Researcher: The target is bacterial small ribosomal subunit protein uS11: MARKKNTKRKVKKNVPLGIAHIHTTFNNTIVTITDLNGNAVTWSSAGALGFKGSRKSTPFAAQLAAEAVAKAAMEHGMVKVETFITGPGPGREAAIRSLQAAGLEITAIKDVTAVPHNGCRPPKPPRG

The starting binder is a nanobody: EVQLVESGGGLVQAGGSLRLSCVASGILSRMNLMAWYRQPPGNERDWVATIIADEIDYADSVKGRFTVSRDNAKNTLYLQMNSLEPEDTATYYCWDENRHIWGQGTLVTVSS

In silico complex, binder last:
Amino acid sequence: MARKKNTKRKVKKNVPLGIAHIHTTFNNTIVTITDLNGNAVTWSSAGALGFKGSRKSTPFAAQLAAEAVAKAAMEHGMVKVETFITGPGPGREAAIRSLQAAGLEITAIKDVTAVPHNGCRPPKPPRG
Amino acid sequence: EVQLVESGGGLVQAGGSLRLSCVASGILSRMNLMAWYRQPPGNERDWVATIIADEIDYADSVKGRFTVSRDNAKNTLYLQMNSLEPEDTATYYCWDENRHIWGQGTLVTVSS
Repeated sequence: MARKKNTKRKVKKNVPLGIAHIHTTFNNTIVTITDLNGNAVTWSSAGALGFKGSRKSTPFAAQLAAEAVAKAAMEHGMVKVETFITGPGPGREAAIRSLQAAGLEITAIKDVTAVPHNGCRPPKPPRG
Repeated sequence: EVQLVESGGGLVQAGGSLRLSCVASGILSRMNLMAWYRQPPGNERDWVATIIADEIDYADSVKGRFTVSRDNAKNTLYLQMNSLEPEDTATYYCWDENRHIWGQGTLVTVSS
């Protein structure tokens, strides 16, 4: 009697469509992927990846966080994401490119800063 | 559909403390990115603090005085406010980043 190989995953996750949330501050970069109802499926941050201090808000940290999240989301069957961005800076573009490079199709990009039509102003720090 | 309801606001003397609560109708452990904001009378809504899974960030004006925590069993996010000052007077709002929803707010008045 041949022993059956373990399958790739025990948990069936069928989340082909989702929302990628890219949140940047002076102190961190956080990438979260949710289903269409806003329930978090997977997330990562520069802090969770071991970056410290100002390095947590660099484009490189954003790239690595987005790459980790995209790979995890694709393991859950995700194919397409709409992307919501909060906060300014070069990390947001790096995160978007990393989502695409990992294989997710980005269907839309929206800036969803929490305060209405205010944006970030000097000397006020970015919201986040 | 998720709703957020803040409570715990009130009148307090300068130097005092208050604990605000934000009760979520959903499963809080699936709300990995939440925040507290405040709106002083006649002013725009200002960021206070963000809780991000395993990290909490604070605005410089409240750092060391305010503490965010959560109790997933009660689906409640907390804001402990110590050493309150008159400039902390505001309506305080809970925010769910992933859903872009606000609570209704709870008023905090700090008298000198």

Where does it sit, numbering each chain sequentially?

Modeller: On the target's strands and nearby loops. Of the nanobody's binding loops, CDR1 meets target H23, T32, N39, A40 and W43; CDR2 meets target N28, I30 and W43; and CDR3 reaches target H21, N39, F84 and T86. All structures and binding changes here are computed predictions, unconfirmed by measurement.

Researcher: Does the binder's N32T+E97Y variant lose affinity for the target?

Modeller: Yes, a large loss is predicted. Binder N32 originally hydrogen-bonds to target T32 and rests against target A40 and W43, while binder E97 hydrogen-bonds to target T86. The variant cannot be placed reliably, and neither swap can be blamed alone.

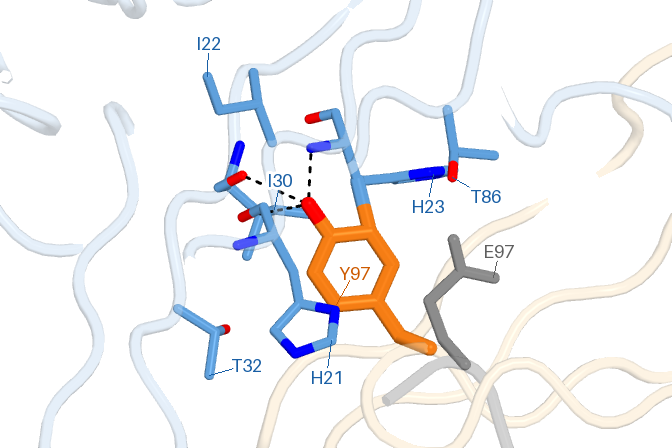
Binder E97Y near target H21, H23 and T86, with the old side chain gray, the new one orange and target residues blue. Here and below, any dashes link polar atoms that lie close in one sampled model; the description keeps to bonds found in a majority of the models.

Researcher: Describe the change in predicted affinity from A53N+H100N.

Modeller: It falls. Binder A53 lies against target W43, and binder H100 against target F84 and V112. Polar asparagines may suit these greasy surfaces poorly, though there is no dependable pose to show it.

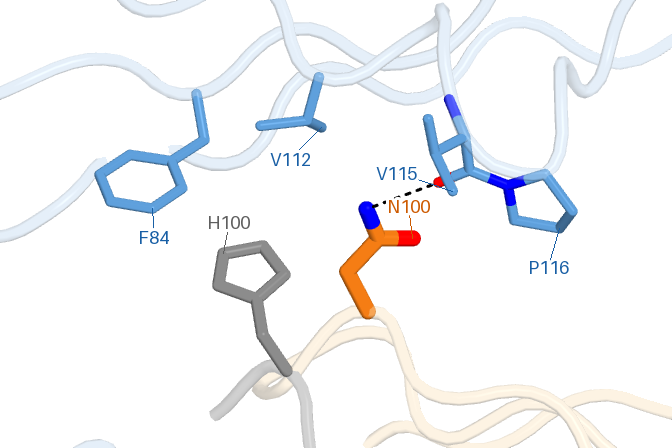
Binder H100N beside target F84 and V112.

Researcher: Does N98H enhance binding?

Modeller: No, it reduces predicted binding. Binder N98 sits against target H21 and T34. With the larger histidine, the binder's placement is uncertain, so contacts cannot explain the loss.

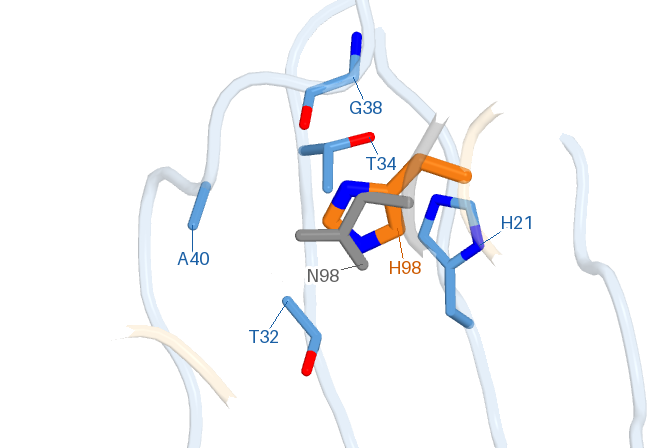
Binder N98H near target H21, T32 and T34.

Researcher: Is R30I+I52E expected to increase affinity?

Modeller: No, a large decrease is expected. Binder R30 touches target N39 and shares a backbone hydrogen bond with target A40, while binder I52 meets target I30. No trustworthy pose emerges, but putting a charge against that hydrophobic isoleucine could be costly.

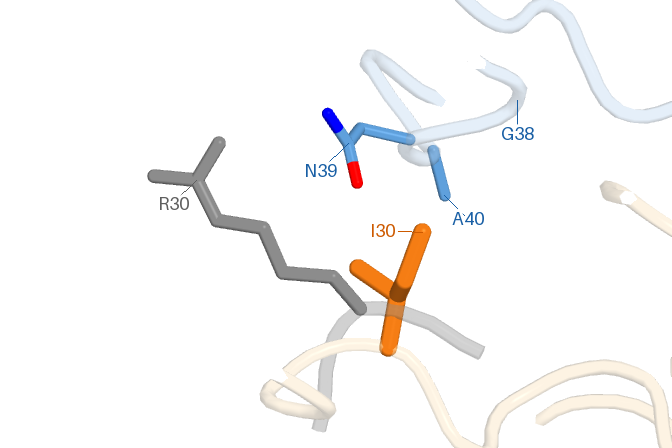
Binder R30I, overlaid on the earlier pose, near target G38, N39 and A40.

Researcher: Does R30S+D54G lose affinity?

Modeller: No, predicted affinity is about the same. In a shifted pose, binder S30 keeps both of arginine's contacts and adds a hydrogen bond to target N39, suggesting the long side chain is dispensable. Binder D54 only grazes target S45 and A48, and glycine makes no lasting contact. The starting sequence remains the working design.

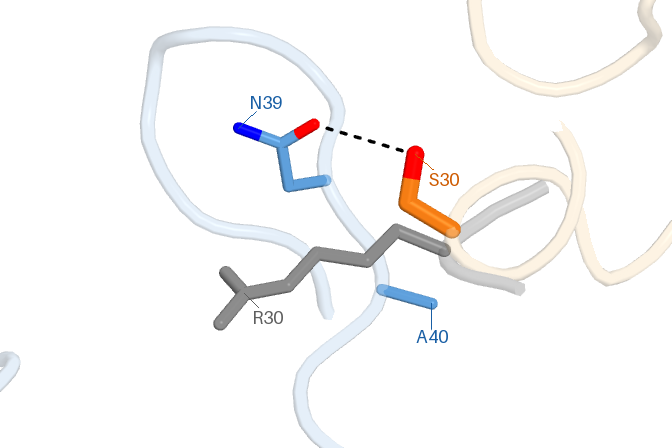
Binder R30S beside target N39 and A40.

Researcher: How does predicted affinity change with R30Y+E55D?

Modeller: It falls sharply, leaving no reliable pose. The shorter aspartate might not reach target N28, which binder E55 hydrogen-bonds to, or tyrosine might fit poorly where binder R30 meets target N39.

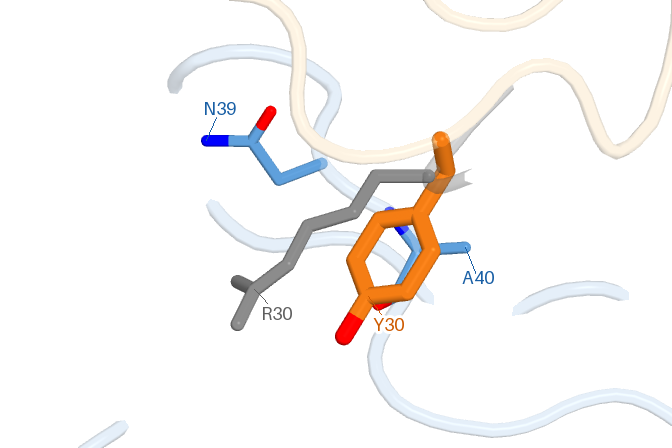
Binder R30Y, overlaid on the earlier pose, beside target N39 and A40.

Researcher: Does D54A enhance binding?

Modeller: Yes, it enhances predicted binding, and this becomes the working design. Alanine gives up the glancing contact with target S45 and A48 and makes no steady replacement, but the binder repositions. Binder M31 now meets target A40 and W43, and binder framework residue W47 meets target T25. Binder N32 loses its hydrogen bond to target T32 and its contact with target W43, and binder N98 leaves target H21. The benefit seems indirect. Losing the charge may not be the whole explanation, since R30S+D54G removes it too.

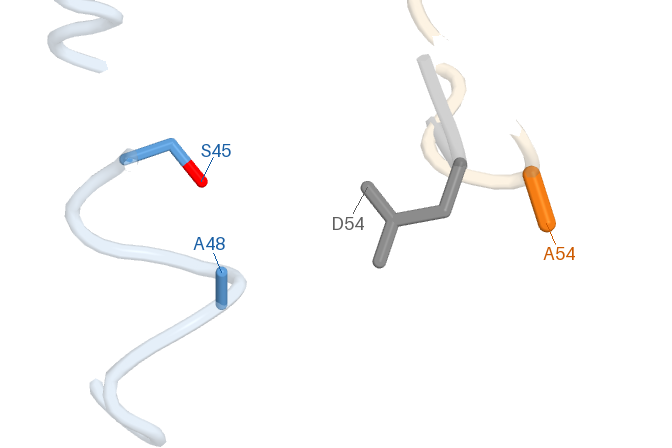
Binder D54A near target S45 and A48.

Researcher: Is M31S+N98H expected to increase affinity?

Modeller: Yes, an increase is expected, and both swaps are kept. Binder M31 lies along target A40 through W43, whereas serine only brushes those two residues. Binder N98 touches just target T34, while histidine also reaches target H21 and T32, hydrogen-bonding to the latter. That may drive the gain, but N98H alone hurts the starting design, so its value seems to depend on D54A, M31S or both.

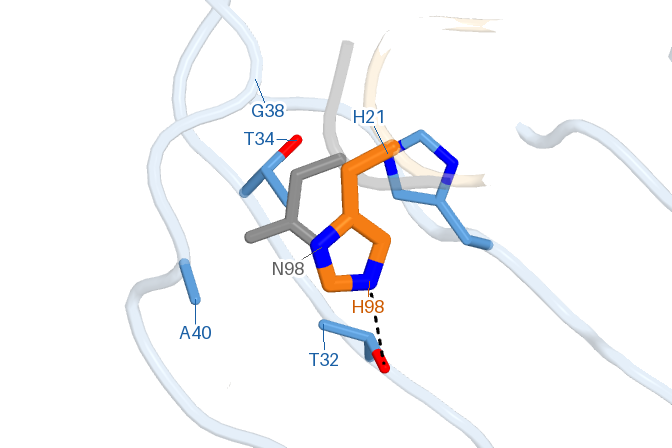
Binder N98H among target H21, T32, T34 and G38.

Researcher: Does S31P+H100F lose affinity?

Modeller: No, it gains predicted affinity, and both swaps join the working design. Binder P31 settles against target A40 and W43, which serine only skims. Binder H100 touches target F84, while phenylalanine adds target H21 and P125. Better nonpolar packing at either position or both plausibly outweighs the loss of binder H98's hydrogen bond to target T32.

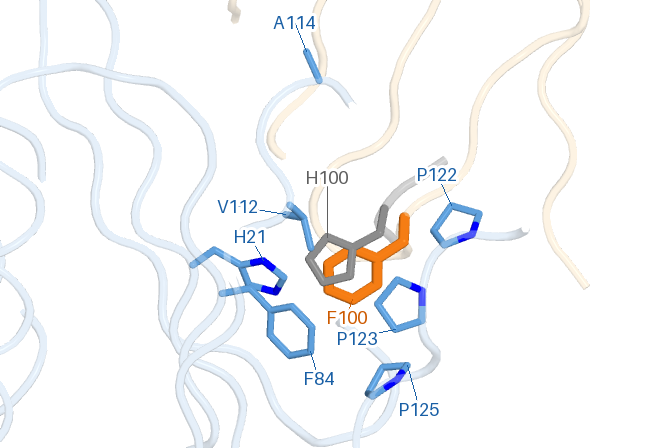
Binder H100F among target H21, F84 and P125.

Researcher: Describe what F100Y does to predicted affinity.

Modeller: It falls. Tyrosine stays against target H21 and F84, adds a hydrogen bond to that histidine, and trades target P125 for V112. Binder E97 also gains contact with target T86. Perhaps the new bond does not repay stripping water from the hydroxyl and leaving the proline.

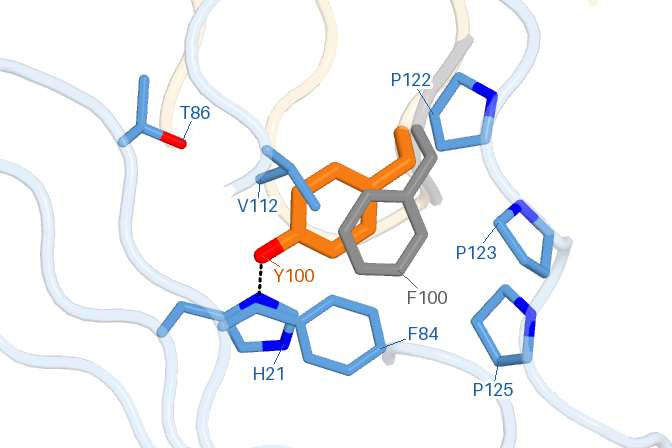
Binder F100Y near target H21, F84, V112 and P125.

Researcher: Does P31S+E97M enhance binding?

Modeller: No, it greatly reduces predicted binding, and the pose becomes uncertain. Binder E97 by now touches and hydrogen-bonds to target H23, a polar role that methionine is ill suited to fill. Removing binder P31 from target A40 and W43 may add to the cost.

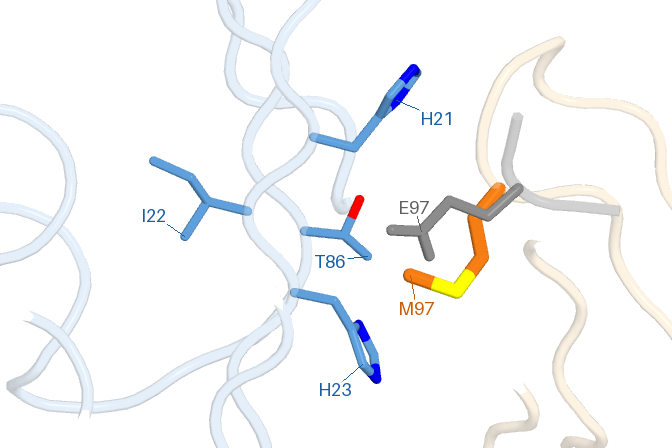
Binder E97M near target H21, H23 and T86.

Researcher: Is F100W expected to increase affinity?

Modeller: No, a large decrease is expected. Tryptophan keeps phenylalanine's contacts with target H21 and F84 but loses target P125. Its larger ring system may match this patch's shape poorly.

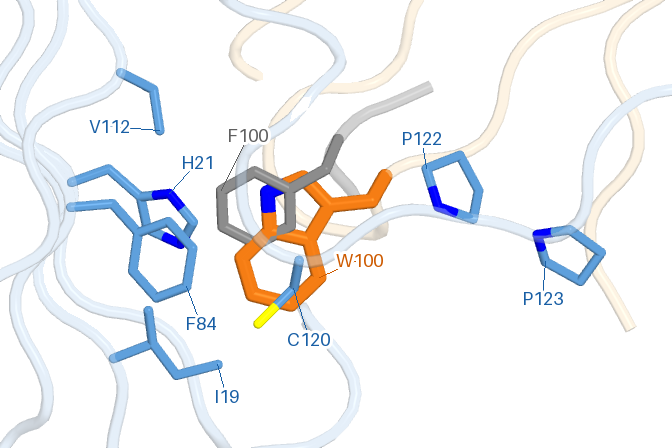
Binder F100W near target H21, F84, P122 and P123.

Researcher: Does D57N+E97F lose affinity?

Modeller: Yes, much of the predicted affinity is lost. Binder D57 hydrogen-bonds to target N28 and forms a salt bridge with target K56. Neutral asparagine cannot keep that bridge, nor can phenylalanine keep binder E97's hydrogen bond to target H23. Either could matter, and the variant has no credible pose to inspect.

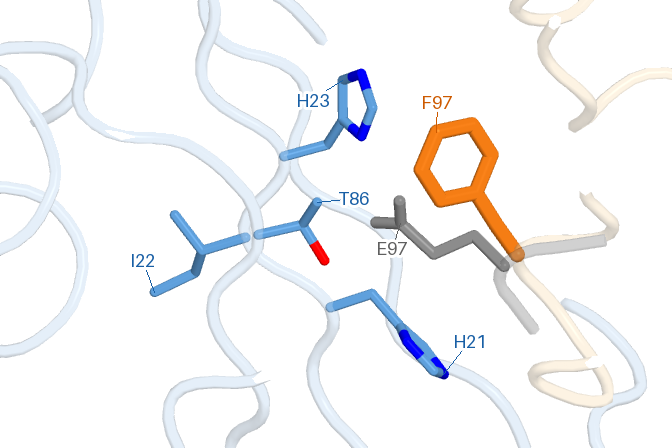
Binder E97F, overlaid on the earlier pose, near target H21, H23 and T86.

Researcher: What happens to predicted affinity with F100N?

Modeller: It falls steeply. Where phenylalanine meets target H21, F84 and P125, asparagine holds no stable contact. The binder shifts, bringing its W95 against target T86, but its P31 leaves target A40 and its E97 leaves target H23. The ring thus appears to help position the wider interface.

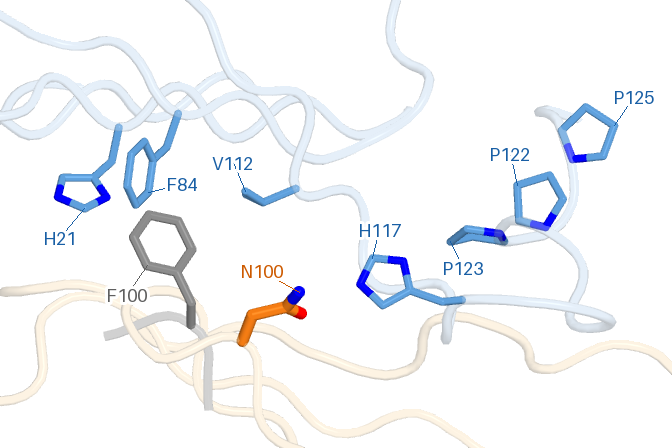
Binder F100N near target H21, F84 and P125.

Researcher: Does P31A+L33P enhance binding?

Modeller: No, modelled binding is far weaker. Binder A31 keeps target W43 but loses target A40, and binder P33 keeps target H23 but loses target I30. As the pose moves, binder I52 reaches target H23, binder T50 loses its packing and hydrogen bond there, and binder W47 leaves target T25. Smaller side chains, or proline's backbone constraint, may unseat CDR1.

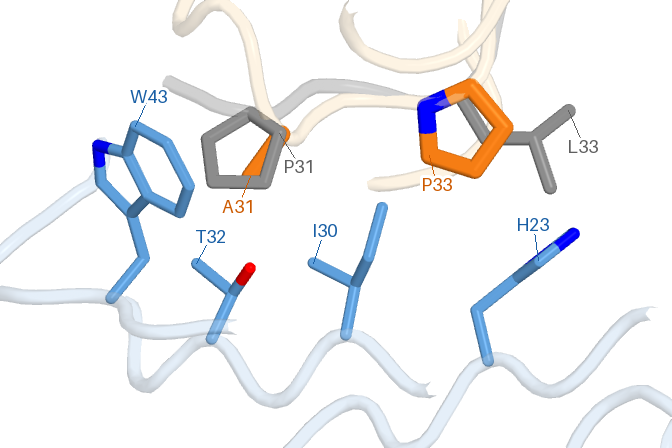
Binder P31A+L33P near target H23, I30, T32 and W43, with the old binder overlaid on the new pose.

Researcher: Is S29Y+R99Y expected to increase affinity?

Modeller: No, a large decrease is expected. Binder S29 touches target N39, and binder R99 hydrogen-bonds to it. Two bulky rings might crowd that loop, although the variant's placement is too uncertain to tell.

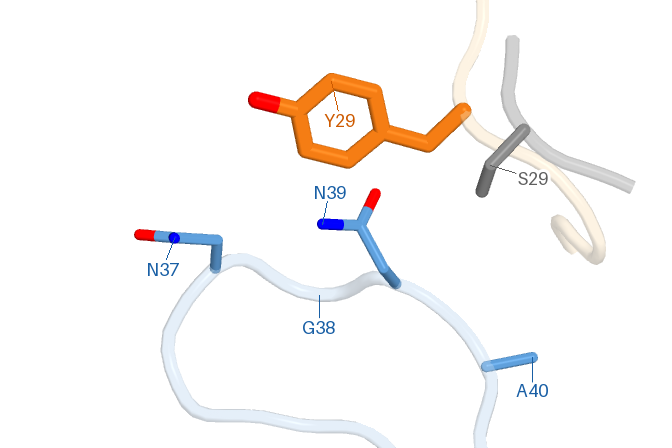
Binder S29Y near target N37, G38, N39 and A40.

Researcher: Which design is best overall?

Modeller: The one carrying M31P+D54A+N98H+H100F, predicted to bind far better than the start, with a confidently modelled interface: EVQLVESGGGLVQAGGSLRLSCVASGILSRPNLMAWYRQPPGNERDWVATIIAAEIDYADSVKGRFTVSRDNAKNTLYLQMNSLEPEDTATYYCWDEHRFIWGQGTLVTVSS

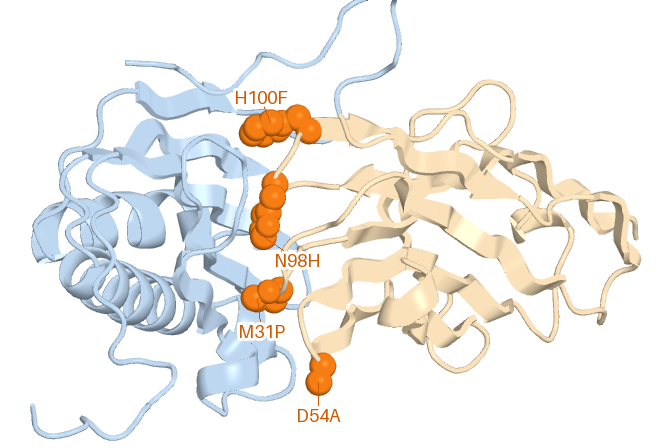
The whole final complex, with the target pale blue, the binder pale orange and side chains that differ from the start as orange spheres.

Researcher: What does this target want from a binder?

Modeller: The predictions favor phenylalanine at binder position 100, against target H21, F84 and P125. Tyrosine, tryptophan and asparagine each do worse. They also favor alanine over aspartate at binder 54, apparently through the overall pose. Binder P31 against target A40 and W43, and binder H98 across target H21, T32 and T34, look suitable too, though each gains only alongside another swap.

Around these, the predictions favor keeping hydrophobic binder L33 and I52 on target I30, binder E97 and T50 hydrogen-bonded to target H23, acidic binder E55 and D57 at target N28, with the aspartate also pairing with target K56, and binder S29 and R99 beside target N39. That evidence is less direct, coming from contacts and paired swaps. It argues against nonpolar or aromatic replacements for binder E97, charge at binder 52, proline at binder 33, and bulky rings around target N39.